# Designing a minibinder for diphosphoinositol polyphosphate phosphohydrolase 2

Target sequence: MMKFKPNQTRTYDREGFKKRAACLCFRSEQEDEVLLVSSSRYPDQWIVPGGGMEPEEEPGGAAVREVYEEAGVKGKLGRLLGIFENQDRKHRTYVYVLTVTEILEDWEDSVNIGRKREWFKVEDAIKVLQCHKPVHAEYLEKLKLGCSPANGNSTVPSLPDNNALFVTAAQTSGLPSSVR

Starting binder: GEEEEFREKIKEIIEDLSSQGLRFLLFILREGVKSAREVLEEYGKLSEISRKKGFRVIRPSDIEKIVVLFYKRKYVSFEELKEWVEEALDEVEQ

Predicted starting complex, target first:
């Protein structure tokens, strides 16, 4: 059950899901190597960088902010891949593609919590994410099956036409993204 | 009862923190910070680093909430608090 309180720094949609944003941070526009970061709780596990959207923040701005803070990168923000649900955790994540143009030697999470980062070939990233972060693995699987246009149109021809921006990652039916 | 109400208030404060606030709280708990005074000392050090490195300074509202946690954790041990913060961050990172 969702609670809303004045002055919260987390945001929720009208169905009570926590709002998050993340980026698939690619080494190049070829989108064949992606940057992952270590989990803050389990440092030997990998995650896609992302986090909670703050009040009045646009999803793309939140995605850029989170990868700067967690992974120490800047880049060209590209298309919205989709909005992915984690049903067990009750959150929805706007996932963008980002092409990295700058890598900072010291960044906030490395200084504060010892967060690590590493480049993976996309197929390897899927493997290392599968066991503990299957929803994050589905971001990358959606990429390989083609993507929703970042135009906000729910009737994308290559996808089912209901909530085309949502992907139920934990219950993949084999249909790409936002197919419904 | 009183204990359950205090514990719920602490969980609500943790739920109100931004991702940045949660990461700072985890950092200071791992450093062994045990008092509101020490929270403010660590915040001062981090603010100095943030200015030098160009990081976003942690919001005062997150710091105020964290200070409140250290004043009002009557029924929650530091080990439990750290576990709850780790769970909250794990939740955000899913």
């Amino acid at each position: 059950m969702m609670k809303f309180k004045p002055n919260q720094t987390r945001t929720y949609d009208r169905e009570g899901f926590k709002k998050r944003a993340a980026c698939l941070c690619f080494r190049s526009e070829q989108e064949d190597e992606v940057l992952l970061v270590s989990s803050s709780r389990y440092p030997d596990q990998w995650i896609v960088p992302g986090g909670g959207m703050e009040p009045e923040e646009e999803p793309g701005g939140a995605a850029v902010r989170e990868v700067y803070e967690e992974a120490g990168v800047k880049g060209k923000l590209g298309r919205l891949l989709g909005i992915f649900e984690n049903q067990d955790r009750k959150h929805r994540t706007y996932v963008y593609v980002l092409t990295v143009t700058e890598i900072l030697e010291d960044w906030e999470d490395s200084v504060n919590i010892g967060r690590k980062r590493e480049w993976f070939k996309v197929e390897d990233a899927i493997k290392v994410l599968q066991c503990h972060k299957p929803v994050h693995a589905e971001y990358l699987e959606k990429l390989k099956l083609g993507c929703s246009p970042a135009n906000g149109n729910s009737t994308v021809p290559s996808l089912p036409d209901n909530n085309a921006l949502f992907v139920t990652a934990a219950q993949t039916s084999g249909l790409p993204s936002s197919v419904r | 009862g009183e204990e359950e109400e205090f514990r719920e208030k602490i969980k609500e404060i943790i739920e109100d923190l931004s991702s940045q606030g949660l990461r700072f709280l985890l950092f200071i708990l791992r450093e062994g910070v045990k008092s509101a005074r020490e929270v403010l000392e660590e915040y001062g050090k981090l603010s100095e680093i943030s200015r030098k490195k160009g990081f976003r300074v942690i919001r005062p509202s997150d710091i105020e909430k964290i200070v409140v946690l250290f004043y009002k954790r009557k029924y929650v041990s530091f080990e439990e608090l750290k576990e709850w913060v780790e769970e909250a961050l794990d939740e955000v990172e899913q």

Nothing here is measured: every structure and outcome is a computed prediction.

## Around the target's N-terminal loop

Q: With R59K+S61H, would you predict a stronger or weaker binder?

A: Neither; predicted binding is comparable, and the starting design remains the baseline. Binder Lys59 keeps the positive charge of Arg59 and its salt bridge to target Glu54. Binder Ser61 only grazes target Thr9, while the larger His61 rests against both Asn7 and Thr9, with no evident benefit.

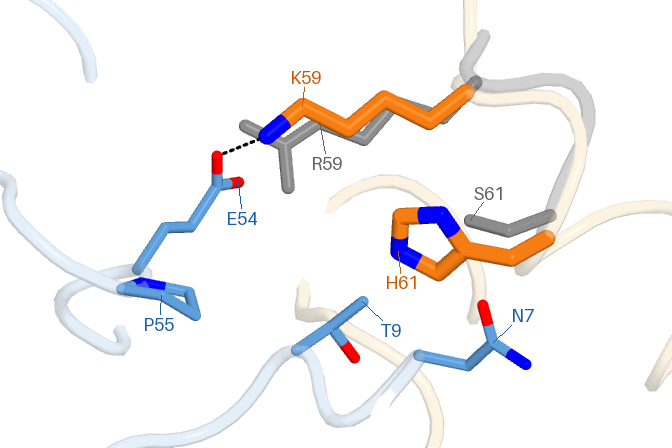
R59K+S61H near target Asn7, Thr9 and Glu54, with old side chains in gray, new ones in orange and target residues in blue. These views use one predicted model apiece and draw its polar contacts as dashes; the text counts only contacts that most of the models share.

Q: Does E12D weaken predicted binding?

A: No, it looks unaffected, and the baseline stays. Neither glutamate nor aspartate at this site in binder helix 1 holds a lasting contact with the target.

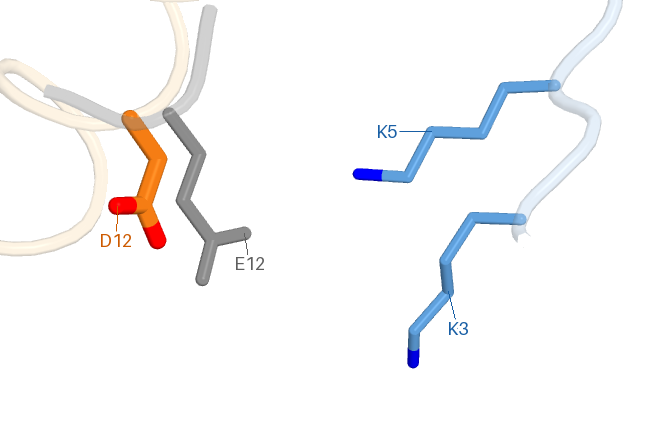
E12D, shown with target Lys3 and Lys5.

## Along the binder's helices

Q: True or false: R23F+E93V and the baseline are predicted to bind about equally?

A: False; the variant is predicted to bind far worse and is dropped. In helix 2, binder Arg23 forms salt bridges with target Glu66, Glu69, Glu70, Glu108 and Asp109. In helix 5, binder Glu93 pairs with target Arg115, hydrogen-bonds to Ser40 and lies against Ile47. Hydrophobic replacements plausibly suit these charged sites poorly, but the variant cannot be placed reliably, and the blame cannot be divided between the swaps.

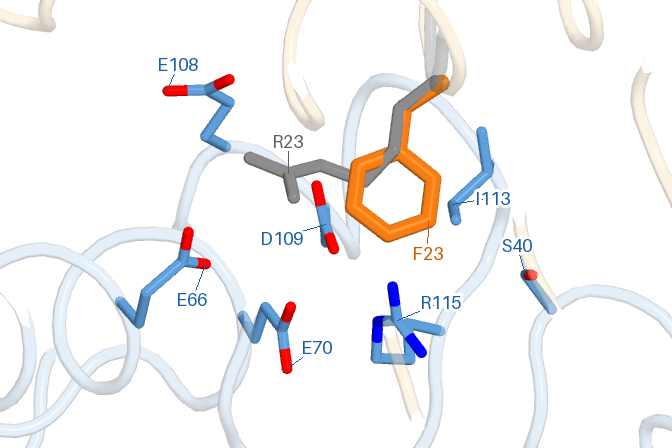
R23F laid onto the baseline's pose, among target Glu66, Glu70, Glu108, Asp109 and Arg115.

Q: What's the predicted verdict on D16N+L26S?

A: Unfavorable: modelled binding is weaker, so neither swap is kept. Binder Asn16 retains the backbone hydrogen bond that Asp16 makes to target Thr9, while binder Ser26 loses Leu26's faint touch on target Ser40. These small contact changes do not explain the decline.

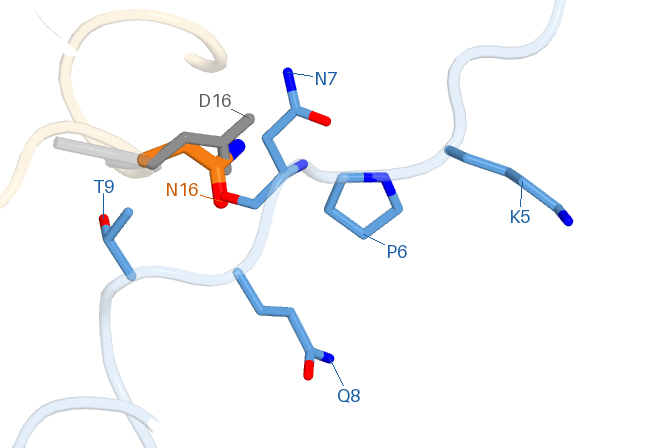
D16N beside the target stretch from Lys5 to Thr9.

Q: Is the binder expected to bind better with E93S?

A: No, predicted binding is far worse, and Glu93 stays. No dependable bound arrangement emerges. Serine is short and uncharged, so it presumably cannot replace glutamate's reach to target Ser40 and Arg115. A change at this position alone is enough to unsettle the modelled complex.

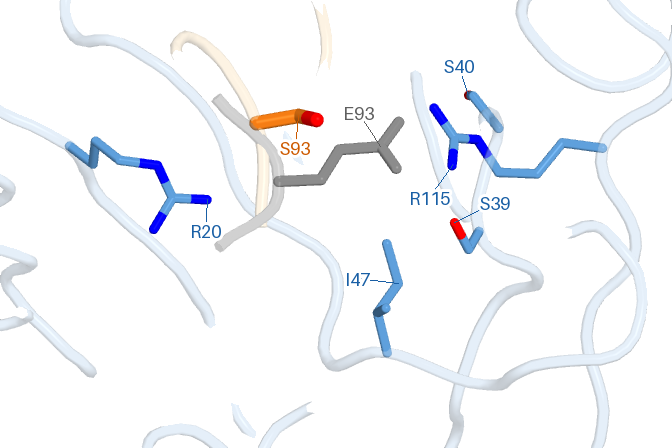
E93S with target Arg20, Ser40, Ile47 and Arg115.

Q: If E87F were made, would you expect stronger or weaker binding?

A: Weaker, by prediction, so the swap is discarded. Binder Glu87 and Phe87 both just brush target Arg41. Elsewhere, binder Leu17 loses its backbone hydrogen bond to target Arg10, and binder Arg59 its salt bridge to target Glu54. Removing a negative charge near Arg41 may matter, though the local contacts do not settle it.

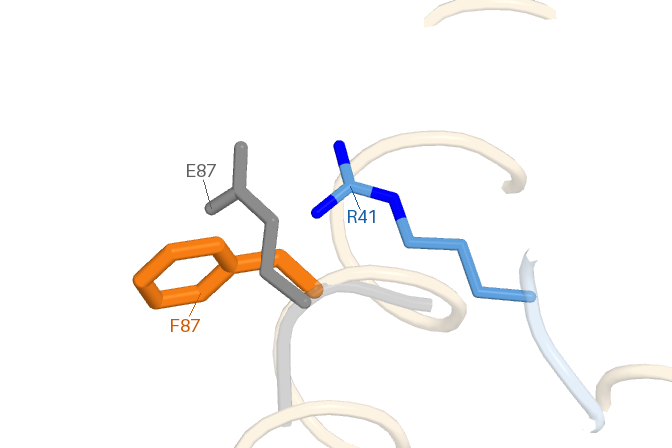
E87F next to target Arg41.

Q: Does E91D+V92D weaken modelled binding?

A: No, it strengthens predicted binding, and this variant becomes the baseline. Binder Asp91 keeps Glu91's salt bridge to target Arg89 and backbone hydrogen bond to His91, and adds a side-chain hydrogen bond to that histidine. Binder Asp92 trades Val92's packing against target Gly51 for salt bridges to Arg10 and Lys18, while its backbone still bonds to Arg20.

An acid probably suits this basic patch better than valine does, but the swaps come together, so neither earns sole credit. Elsewhere, binder Gln94 gains contact with target His91, and binder Arg59 loses its bridge to target Glu54.

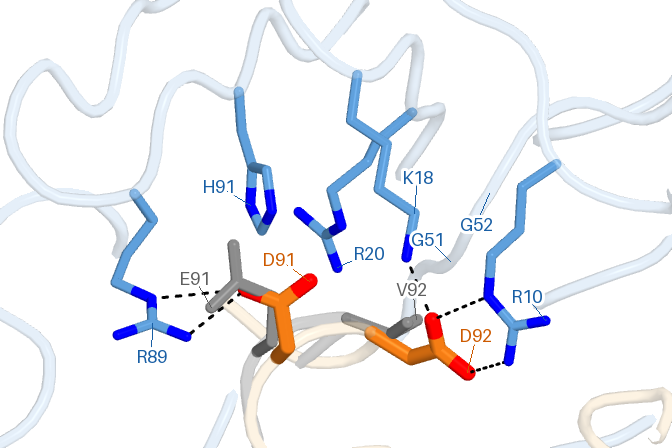
E91D+V92D among target Arg10, Lys18, Arg20, Arg89 and His91.

Q: True or false: R23P leaves predicted binding about equal to the new baseline?

A: False; it is predicted to bind worse, and Arg23 stays. Binder Pro23 still touches target Ile113 but gives up the salt bridges to Glu69, Glu70 and Asp109. Proline also lacks the backbone NH that helices use for hydrogen bonding, so both lost charge and helix strain may contribute.

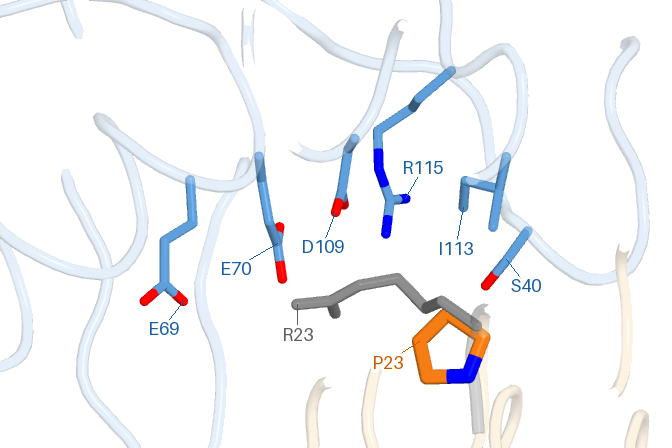
R23P with target Glu69, Glu70, Asp109 and Ile113.

## The binder's loops and the end of helix 5

Q: What's the computed verdict on L17D+E93T?

A: Unfavorable: predicted binding is much weaker, and the pair is dropped. Binder Asp17 preserves Leu17's backbone hydrogen bond to target Arg10, but binder Thr93 holds none of Glu93's contacts. Its neighbors slip too: binder Asp92 loses target Lys18, and binder Gln94 leaves target Arg89 and His91, although binder Asp90 gains a hydrogen bond to target Ser39. Given E93S, threonine is the likelier cause, but L17D is not tested alone.

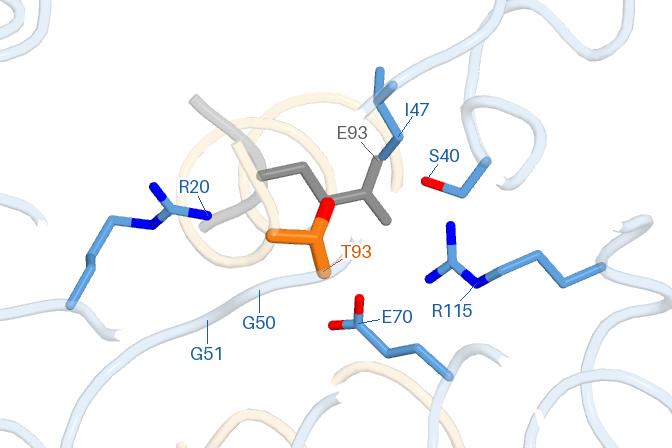
E93T with target Arg20, Ser40, Ile47 and Arg115.

Q: Does E93Q give better predicted binding?

A: No, worse, so the baseline holds. Binder Gln93 keeps the hydrogen bonds to target Ser40 and the contact with Ile47, but loses the Arg115 salt bridge and the backbone bond to His136. Binder Gln94 also lets go of target His91 and His136. Glutamine is nearly glutamate's shape, which suggests that the charge itself matters.

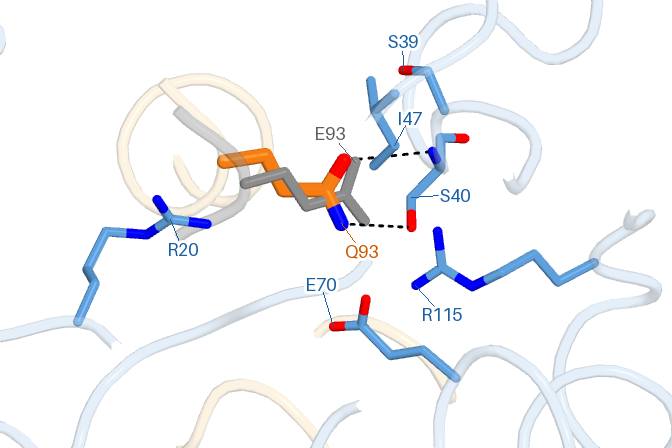
E93Q beside target Ser40, Ile47 and Arg115.

Q: With R56K, would you call the modelled binder stronger or weaker?

A: Neither; the prediction is comparable, and Arg56 stays. Binder Lys56 maintains the salt bridge to target Glu69 but sits near the like-charged Arg65. Binder Arg59 regains its bridge to target Glu54. Either basic side chain seems to serve at position 56.

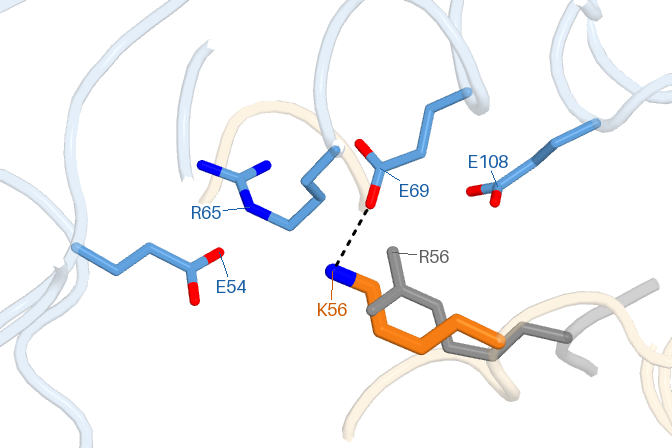
R56K among target Glu54, Arg65 and Glu69.

Q: Is E93Y expected to weaken binding?

A: Yes, predicted binding falls sharply, and the swap is rejected. Binder Tyr93 touches target Ile47 and hydrogen-bonds to Arg115, but the salt bridge and the bonds to Ser40 and His136 are gone. Binder Asp90 loses target Lys133, and binder Gln94 loses target His91 and His136. The bulky, neutral ring may displace the whole end of the chain.

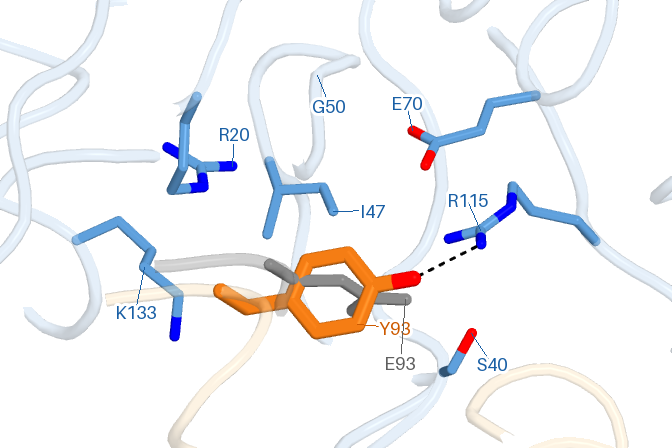
E93Y with target Ser40, Ile47, Arg115 and Lys133.

Q: True or false: E93D and the baseline bind about equally in the prediction?

A: False; modelled binding is worse, so Glu93 remains. Binder Asp93 retains contact with target Ile47, His136 and the backbone of Ser40, yet misses the Ser40 side chain and the Arg115 salt bridge. Aspartate has the same charge but is one carbon shorter, so reach appears to matter as well.

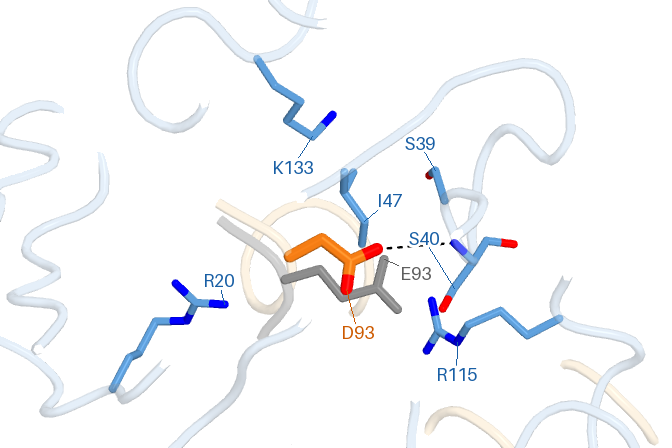
E93D near target Ser40, Ile47 and Arg115.

## The loop after helix 3 and the C-terminal residue

Q: What's the predicted verdict on F55Y?

A: Indifferent: modelled binding shows no real change, and the swap is not kept. Binder Phe55 nestles against target Trp107, Glu108 and Val111. Tyr55 reaches target Tyr68 and hydrogen-bonds to the Asp106 backbone, but leaves Val111. Other contacts come and go, including a lost salt bridge from binder Lys53 to target Asp106, so gains and losses may cancel.

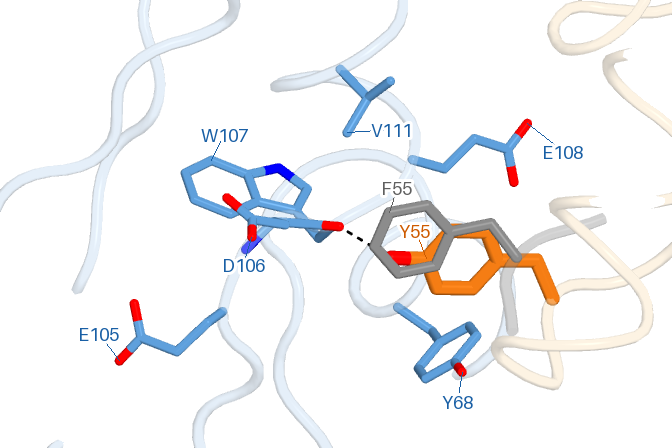
F55Y with target Tyr68, Asp106, Trp107, Glu108 and Val111.

Q: Is the binder predicted to bind better with Q94F?

A: No, about the same, and Gln94 stays. Binder Phe94 still lies against target Arg89 and Lys133 and keeps the backbone hydrogen bond to His136, which needs no particular side chain. It loses target His91, and the links from binder Gln20 to target Glu108 and binder Asp90 to target Lys133 lapse, at no apparent net cost.

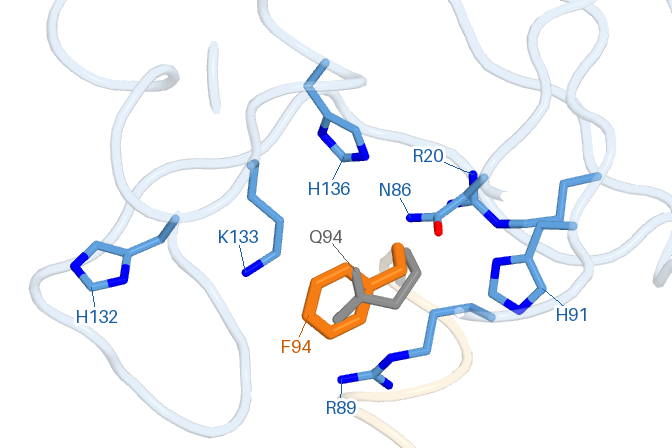
Q94F among target Arg89, His91, Lys133 and His136.

Q: If Q20S+Q94D were made, would you expect a stronger or weaker binder?

A: Neither; predicted binding is much as before, and the baseline is unchanged. The shorter binder Ser20 loses Gln20's hydrogen bond to target Glu108. Binder Asp94 gains a salt bridge to target Arg89 and keeps Lys133 and His136, though not His91. The swaps may offset each other, or both may matter little.

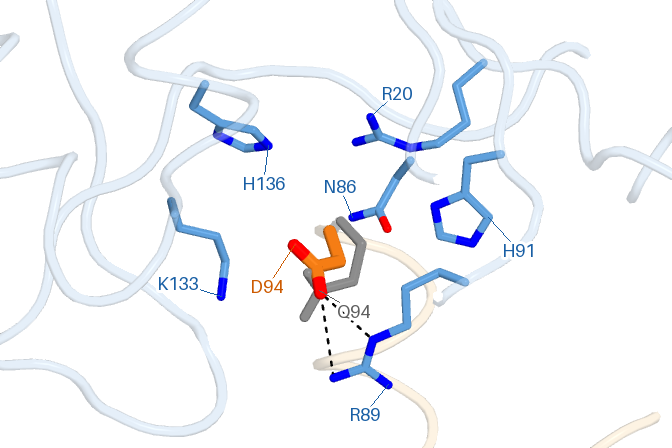
Q94D beside target Arg89, Lys133 and His136.

Q: Does F55W weaken predicted binding?

A: No, it strengthens modelled binding, and the swap joins the baseline. Binder Trp55 keeps Phe55's contacts with target Trp107, Glu108 and Val111 and extends to Tyr68. Tyrosine also reaches Tyr68 but gives up Val111, so the advantage probably comes from the larger ring covering both. Elsewhere, binder Arg59 gains a hydrogen bond to the target Asn7 backbone, while binder Lys53 loses target Asp106 and binder Asp91 loses its backbone bond to target His91.

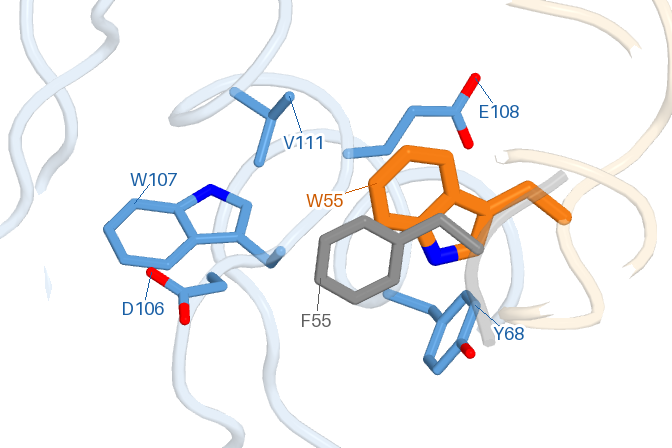
F55W with target Tyr68, Trp107, Glu108 and Val111.

## The whole interface

The best design carries F55W+E91D+V92D. It is predicted to bind far better than the start, with a confidently modelled interface.

Final binder: GEEEEFREKIKEIIEDLSSQGLRFLLFILREGVKSAREVLEEYGKLSEISRKKGWRVIRPSDIEKIVVLFYKRKYVSFEELKEWVEEALDDDEQ

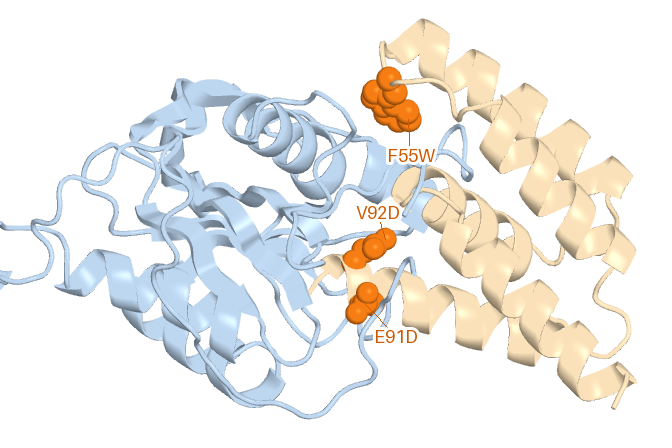
The final complex, with the target in pale blue, the binder in pale orange and the side chains changed by F55W+E91D+V92D as orange spheres.

The predictions favor an acidic end on binder helix 5, facing the target's basic residues. Position 93 wants glutamate, apparently for both the charge and the length needed to engage target Ser40 and Arg115. Aspartates at binder positions 91 and 92 are favored as a pair, meeting target Arg89, Arg10 and Lys18.

Toward the target's acidic residues, the predictions favor positive charge: arginine at binder position 23, near target Glu69 and Asp109, and either arginine or lysine at 56. Binder position 55 does best with tryptophan, spanning target Tyr68 and Val111. Binder positions 12, 20, 59, 61 and 94 tolerate the swaps tried.

The predictions argue against replacing binder Glu93, even with glutamine or aspartate, and against R23P, E87F and the D16N+L26S pair.